The binder, an antibody Fv, covered a mostly helical surface of a CXXX repeat peptide modification system protein from Bacillota. There, acidic and basic side chains surrounded a small hydrophobic patch, with a loop at one edge.

Target: MSNEKVGIVSEQEKDEILNLYERKTALQELFSSLPCLNNDIAEIELIYEKIVADLGKTTVKLEHWWSEKARKYTWKSSANGSWKIDFNTNEIFLIKVE

Starting Fv: VH: QVQLQQSGPELVRPGASVKMSCKASGYDFDDQIMHWVKQRPGQALEWIGMIFPLSGISTLNQKFRGKATLNVDKSSNTAYMQLSSLTSEDSAVYYCARLQFLKAYWGQGTTLTVSS VL: DIQMTQSPASLSASVGETVTITCRASENINKRLTWYQQKQGKSPQLLVYNANNLAEGVPSRFSGSGSGTQFSLKINSLQPEDFGGYFCQHRSFIRVTFGGGTKLEVK

Predicted structure:
């Protein structure tokens, strides 16, 4: 596995994706807690449906952000790799998996 | 820039209810969790709960179940908290906040005084 | 249920002194700890995020350290404007826990 800096994004662009990651992760945490709730089954099913819908929208926004910024900045890519962001430095890294 | 503008001070009687607001600007309100926090004079902060504005899903600290109700109005980018069955122990400053891992944004606080 | 234990609850110091405030988490929280300053009658202000990163505009005399369960906020060469309240915060993606706070007063 290799880790190469391929770009950097603006503070505003970092805030955009950070907000989406935090929202996605909060929904995943709420989803994981559903079996432990004391709510009746109908209420849990309604909450579940809302979580799934929100996760779907959030995931689409995340994928759109990555594709839009990759096009804007023309980051180096690899068939065996994916991009990661460092939220402290706004740097974009290409992570290759063997 | 992110701003959280809270409603003005409230003076209410025991047993009443109060509804306070937190108007957000400078970001996509629907995308962000809103937290509510209580602080009694000279005391530590207490987390009340959080709400997802897009879905309306909220969760509360157990201590505040039955006391606090969280809602949003997406068209006005405003979060609301209602407190019911007020007692003197509810006298406090109440904050709305966006509490992110790398950043934090707090409203200016709403002072609630419960007095006979 | 993560508990945050902050100490000391109050601290007296003179301008120019160096002080340290600590927070202990009941379980490993990695570096997910935030420090705030709160002046009387004001909302909290972010000082440190992720245990050791200074927020924008925070003077370099502030520093945070720690990981896991033990965390510290250090203020070098206290200035008159540094007196006030300080507290730590931990957050999962949903739940928030605050330390009990530290009142830093001029000696």
């Amino acid at each position: 596995m290799s880790n190469e800096k391929v770009g950097i994004v603006s503070e505003q662009e970092k805030d955009e994706i950070l907000n989406l990651y935090e929202r996605k992760t909060a929904l995943q945490e709420l989803f994981s807690s559903l079996p432990c709730l004391n709510n009746d089954i109908a209420e849990i099913e309604l909450i579940y449906e809302k979580i799934v819908a929100d996760l779907g929208k959030t995931t689409v926004k995340l994928e759109h952000w990555w594709s839009e910024k990759a096009r804007k900045y023309t980051w180096k890519s690899s068939a065996n790799g994916s991009w990661k962001i460092d939220f402290n430095t706004n740097e974009i890294f290409l992570i290759k998996v063997e | 820039q992110v701003q959280l503008q809270q409603s003005g001070p409230e003076l209410v009687r025991p047993g009443a209810s109060v509804k306070m607001s937190c108007k957000a600007s400078g970001y996509d309100f629907d995308d962000q969790i809103m937290h509510w926090v209580k602080q009694r004079p000279g005391q530590a902060l207490e987390w009340i709960g959080m709400i997802f504005p897009l879905s309306g899903i909220s969760t509360l600290n157990q201590k505040f179940r039955g006391k606090a109700t969280l809602n949003v109005d997406k068209s006005s980018n405003t979060a609301y908290m209602q407190l019911s069955s007020l007692t003197s122990e509810d006298s406090a400053v109440y904050y709305c906040a966006r509490l992110q891992f790398l950043k934090a944004y707090w409203g200016q606080g709403t002072t609630l005084t419960v007095s006979s | 249920d993560i508990q945050m234990t902050q100490s000391p609850a109050s601290l007296s110091a003179s301008v120019g002194e160096t002080v340290t405030i600590t927070c202990r988490a009941s379980e490993n929280i990695n570096k997910r700890l935030t420090w705030y300053q709160q002046k009387q009658g004001k909302s909290p202000q972010l000082l440190v995020y992720n245990a050791n990163n200074l927020a924008e505009g925070v003077p370099s005399r502030f520093s945070g350290s720690g990981s896991g369960t033990q965390f510290s906020l250090k203020i070098n060469s206290l200035q008159p404007e540094d007196f006030g309240g300080y507290f730590c915060q931990h957050r999962s993606f949903i739940r928030v826990t605050f330390g009990g706070g530290t009142k830093l007063e001029v000696k």

Heavy- and light-chain residues carry the prefixes H: and L:, target residues carry none, and numbering is sequential along each chain. All structures and binding effects were computed, and none was checked by experiment.

## Design 1: H:L99R

In CDR-H3, H:L99R replaced a leucine that only grazed E22. Predicted binding was weaker, so the starting Fv remained the working design. The arginine could not be placed reliably, leaving the loss unexplained.

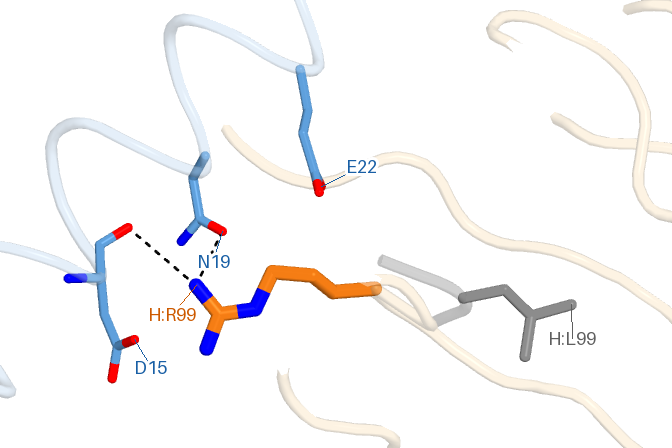
H:L99R is shown near D15, N19 and E22, with the old side chain gray, the new one orange and target residues blue. The close-ups each come from a single predicted structure, whose polar contacts are dashed; some don't hold up in repeat predictions, and the text doesn't count them.

## Design 2: H:L54E, H:I57V, L:F93Y

Originally, H:L54 lay against D54, H:I57 against L30 and K50, and L:F93 across T25, A26 and E29. With all three changed, predicted affinity increased greatly, and this became the working design.

H:E54 formed a salt bridge with R23 despite the nearby negative charge of D54, H:V57 retained K50, and L:Y93 added a hydrogen bond to E22. These bonds may have outweighed the lost salt bridges from H:D31 to R23 and L:R91 to E22, although no change was isolated.

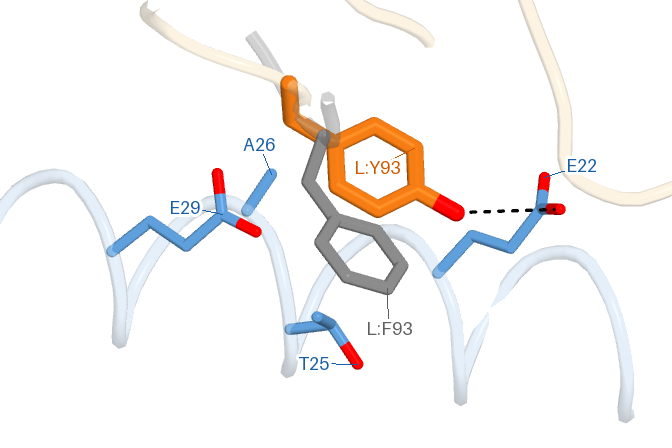
L:F93Y is shown with E22, T25, A26 and E29.

## Design 3: H:Q32T, L:I94M

H:Q32 had rested against N19, and L:I94 against E29 and L30. Their replacement was computed to be unfavorable. Methionine additionally reached A26, but the shorter threonine scarcely met N19 and H:F52 lost L30, which may explain the decline.

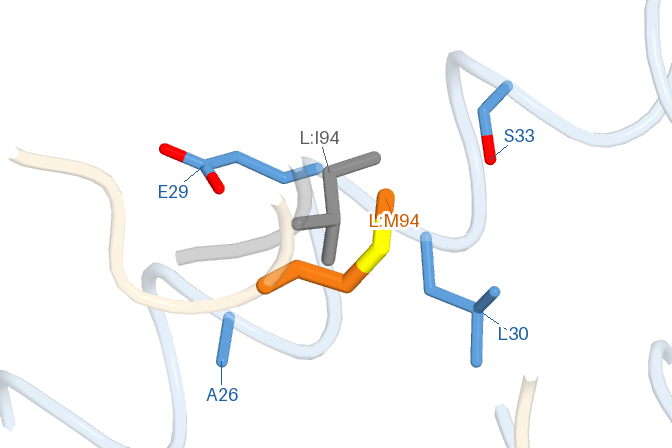
L:I94M is shown with A26, E29, L30 and S33.

## Design 4: H:F52N

H:F52N removed a CDR-H2 ring that covered A26, L27 and L30. Predicted binding was much weaker. Asparagine hydrogen-bonded to R23 and D54 instead, which apparently could not compensate for uncovering the hydrophobic patch.

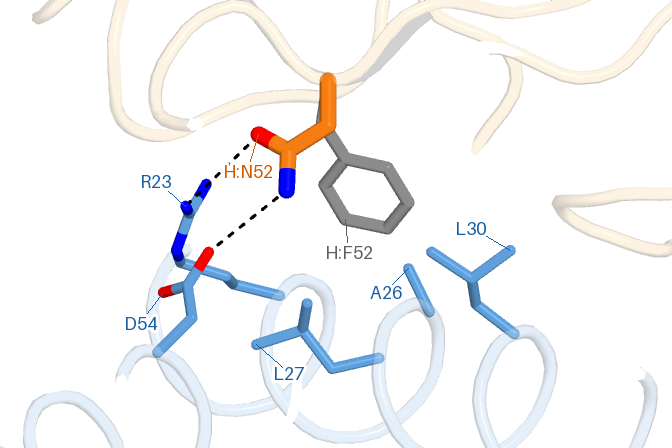
H:F52N is shown with R23, A26, L27, L30 and D54.

## Design 5: H:S55A

H:S55A removed the hydroxyl from a serine that touched K50 and shared a backbone hydrogen bond with it. Predicted affinity decreased. Alanine lost that bond and only brushed K50 and D54, suggesting that serine helped seat CDR-H2 against the helix.

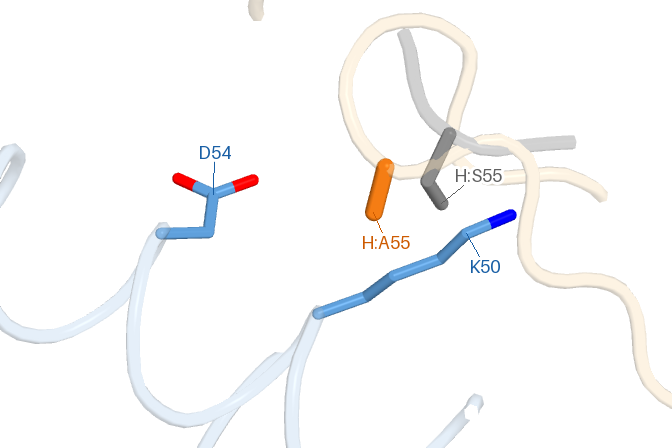
H:S55A is shown with K50 and D54.

## Design 6: H:Q32E, H:F52L, L:Y49F

H:Q32 had contacted N19, H:F52 had covered the hydrophobic patch, and framework residue L:Y49 had hydrogen-bonded to N88. The changes were predicted to diminish binding.

The Fv adopted a different pose, with H:E32 forming a salt bridge to R23, H:L52 against K50 and L:F49 just grazing L18. Leaving the patch and losing the N88 bond were both plausible costs.

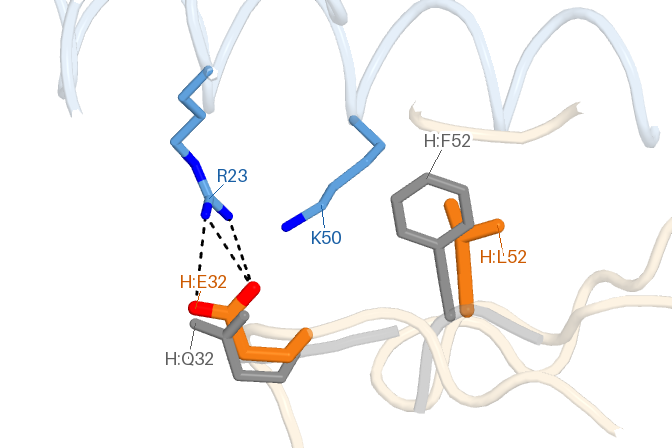
H:F52L and H:Q32E are shown with R23 and K50, with the old binder superimposed on the new pose.

## Design 7: H:D31Y, H:E54Q

Both replaced acids had engaged R23, H:D31 through a backbone hydrogen bond and H:E54 through a salt bridge. Predicted binding was weaker. Tyrosine kept the backbone bond and leaned on R23, while glutamine offered a neutral hydrogen bond, suggesting that R23 preferred a charged partner.

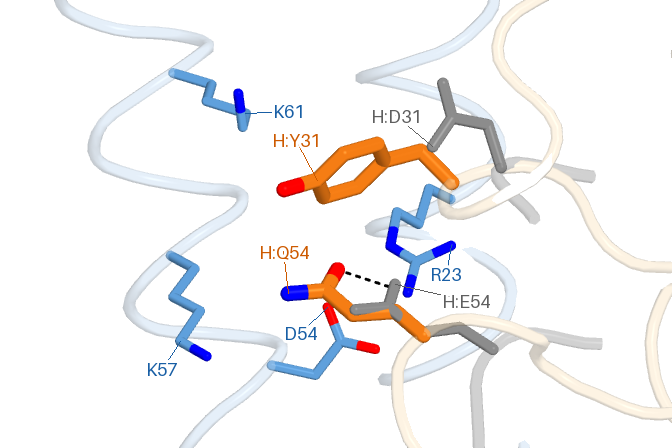
H:D31Y and H:E54Q are shown with R23, D54, K57 and K61.

## Design 8: H:I33Y, L:I94N

H:I33 had touched A26, while L:I94 lay against E29 and L30. Predicted affinity decreased sharply on replacing them. Tyrosine retained A26, and asparagine bonded to the E29 backbone but left L30. Losing that nonpolar contact, along with the bond from L:Y93 to E22, probably contributed.

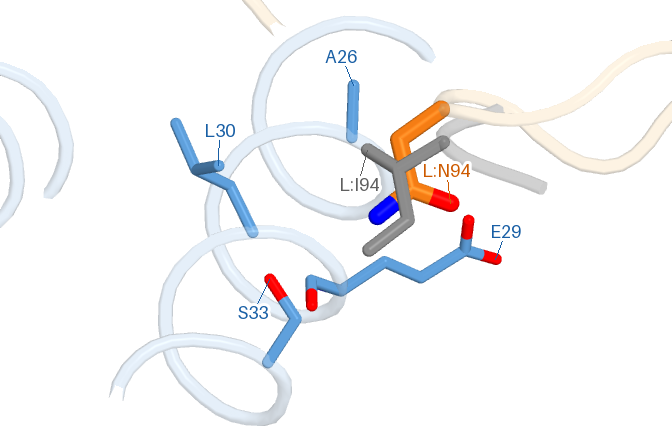
L:I94N is shown with A26, E29, L30 and S33.

## Design 9: H:I33L, H:F52W

H:I33 and H:F52 had shared A26, with the ring also covering L27 and L30. This pair of changes was computed to be unfavorable. Leucine kept A26, but tryptophan exchanged it for R23, and H:S55 lost its bond to K50. The larger ring may have displaced the loop.

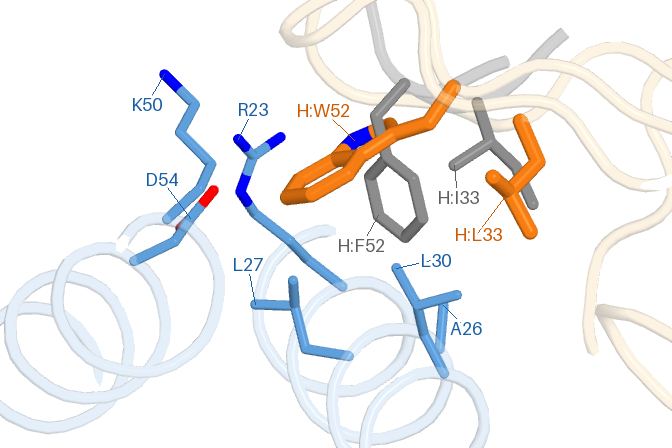
H:F52W and H:I33L are shown with R23, A26, L27, L30, K50 and D54.

## Design 10: H:L102M, L:I94K

H:L102 had sat against L18 and F87, and L:I94 against E29 and L30. Predicted binding was much weaker after these changes.

Methionine preserved the leucine's contacts and added K14, whereas lysine kept only a backbone bond to E29. L:R91 regained E22, but H:Q100 lost it and L:S92 lost its bond to E29. Lost packing at L:94 seemed the likelier cause, though it was not tested alone.

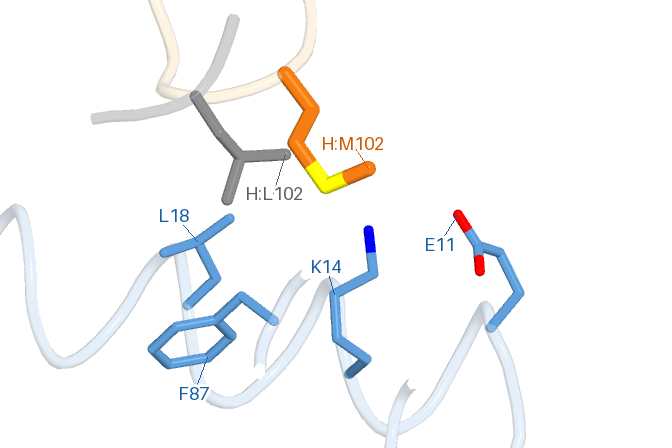
H:L102M is shown with E11, K14, L18 and F87.

## Design 11: H:D31E, H:E54P

These changes again altered H:D31 and H:E54, the acidic partners of R23. They were predicted to diminish binding greatly. H:E31 kept the backbone bond, but proline gave up the salt bridge and H:F52 lost A26. The rigid proline may also have distorted CDR-H2.

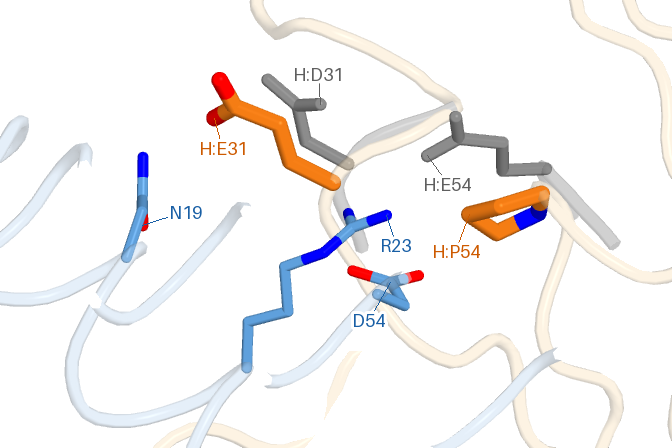
H:D31E and H:E54P are shown with N19, R23 and D54.

## Design 12: H:D30T, H:Q100N

H:D30 had made a backbone hydrogen bond with R23, and H:Q100 had hydrogen-bonded to N19 and E22. Predicted affinity increased, and both changes entered the working design.

Threonine preserved the backbone bond. Asparagine kept E22, while H:Q32 took over bonding to N19. The shorter amide may have fitted better, but the contacts did not clearly explain the gain.

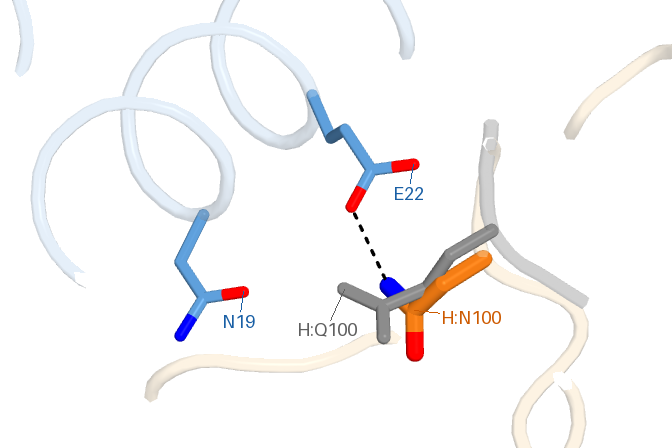
H:Q100N is shown with N19 and E22.

## Design 13: H:F52Y, H:V57L

This design enlarged H:F52, on the hydrophobic patch, and H:V57, beside K50. It was computed to be strongly unfavorable. Tyrosine bonded to D54 but left A26, leucine moved to L30, L37 and I47, and L:Y93 lost its bond to E22. The added bulk may have disturbed the fit around the patch.

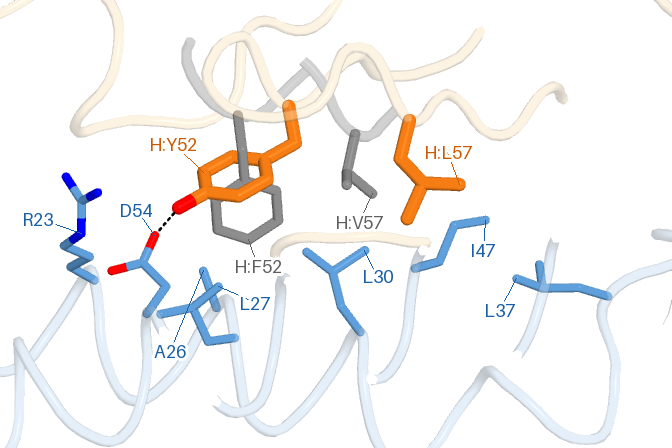
H:F52Y and H:V57L are shown with R23, A26, L27, L30, L37, I47 and D54.

## Design 14: H:S55L, H:V57I

H:S55 and H:V57 had both touched K50. Replacing them left predicted binding essentially unchanged, and neither change was kept. Leucine, unlike alanine earlier, retained the backbone bond to K50 and lay against D54, while isoleucine reached L30, I47 and I51. Losses elsewhere, including the contact of H:F52 with A26, may have offset this packing.

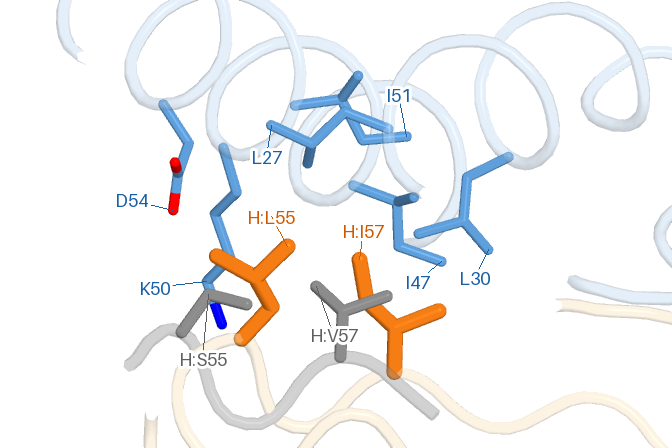
H:V57I and H:S55L are shown with L27, L30, I47, K50, I51 and D54.

## Design 15: H:L102Q

H:L102Q placed an amide where leucine had met L18 and F87. It was predicted to boost binding and joined the working design. Glutamine stayed against L18 and hydrogen-bonded to K14 and the F87 backbone. This edge of the site apparently suited a side chain with a nonpolar stem and a polar tip.

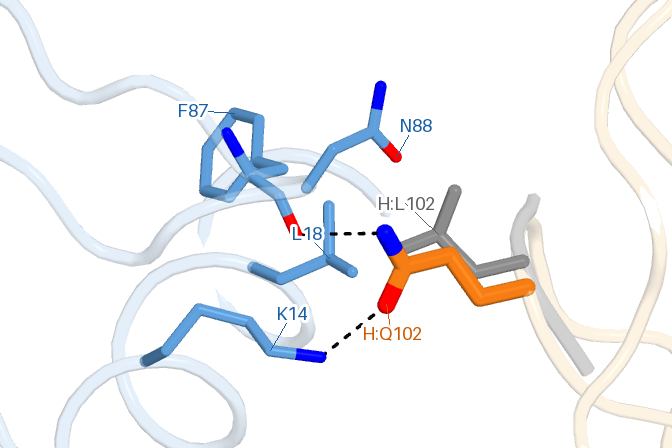
H:L102Q is shown with K14, L18, F87 and N88.

## Design 16: L:R91K, L:Y93H

In CDR-L3, L:R91 had lacked a stable target partner, while L:Y93 spanned E22, T25, A26 and E29. Predicted binding was stronger with the two changes, and both were carried forward.

Lysine formed a salt bridge with E22. Histidine covered the same surface as tyrosine, bonding to E29 but no longer to E22. Farther away, H:D28 paired with K61 and H:D31 with R23. Better charge pairing probably outweighed the hydrogen bonds lost.

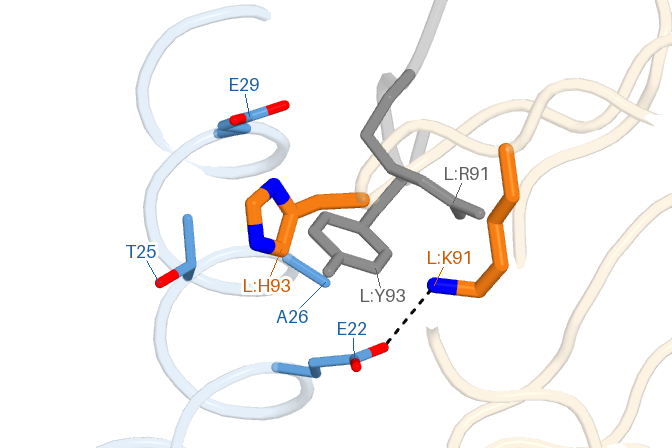
L:Y93H and L:R91K are shown with E22, T25, A26 and E29.

## Design 17: H:F52Y, H:F101L

H:F52 had covered R23, A26, L27 and L30, while H:F101 touched E22 and shared a backbone bond with it. Predicted affinity decreased. Leucine preserved the E22 contacts, but tyrosine left A26 and L30, and H:D28 lost K61. Poorer coverage of the patch was again a likely cause.

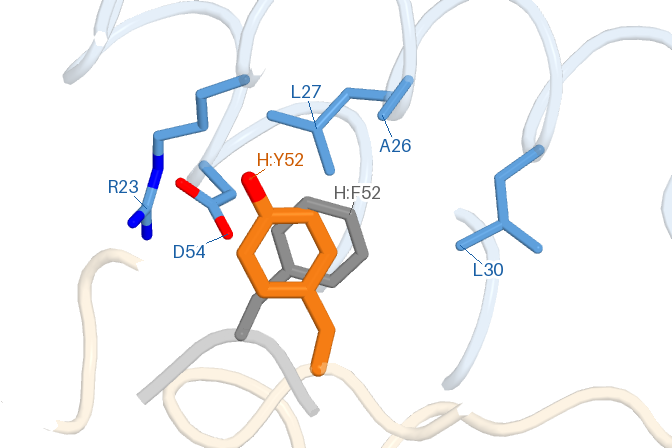
H:F52Y is shown with R23, A26, L27, L30 and D54.

## Final design and target preferences

Design 16 was the best overall, with much stronger predicted binding than the starting Fv. It carried H:D30T, H:L54E, H:I57V, H:Q100N, H:L102Q, L:R91K and L:F93H.

Final Fv: VH: QVQLQQSGPELVRPGASVKMSCKASGYDFTDQIMHWVKQRPGQALEWIGMIFPESGVSTLNQKFRGKATLNVDKSSNTAYMQLSSLTSEDSAVYYCARLNFQKAYWGQGTTLTVSS VL: DIQMTQSPASLSASVGETVTITCRASENINKRLTWYQQKQGKSPQLLVYNANNLAEGVPSRFSGSGSGTQFSLKINSLQPEDFGGYFCQHKSHIRVTFGGGTKLEVK

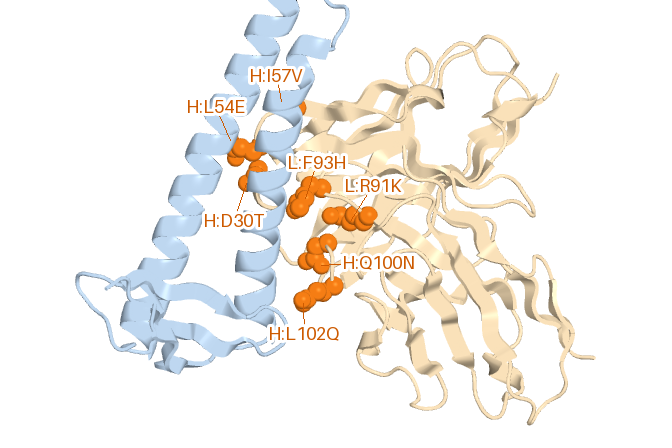
The final complex is shown with the target pale blue, the binder pale orange and side chains that differ from the start as orange spheres.

The predictions favored a nonpolar center, with phenylalanine at H:52 over A26, L27 and L30, and isoleucine at L:94 beside it. Around this center they favored complementary charges: acids at H:28, H:31 and H:54 facing R23, K57 and K61, and bases at H:98, H:103 and L:91 facing D15, E11 and E22. In the final model, H:E54 paired with K57 rather than R23.

Hydrogen-bonding side chains completed the interface: H:Q32 and H:N100 near N19, H:S55 beside K50 and D54, H:Q102 between K14 and F87, and L:H93 at E29.

The predictions disfavored smaller, larger or more polar residues at H:52, replacement of L:I94, removal of the charge at H:54, alanine at H:55 and arginine at H:99. Of these, only H:F52N, H:S55A and H:L99R were tested alone, so the other cautions were inferred from combined changes.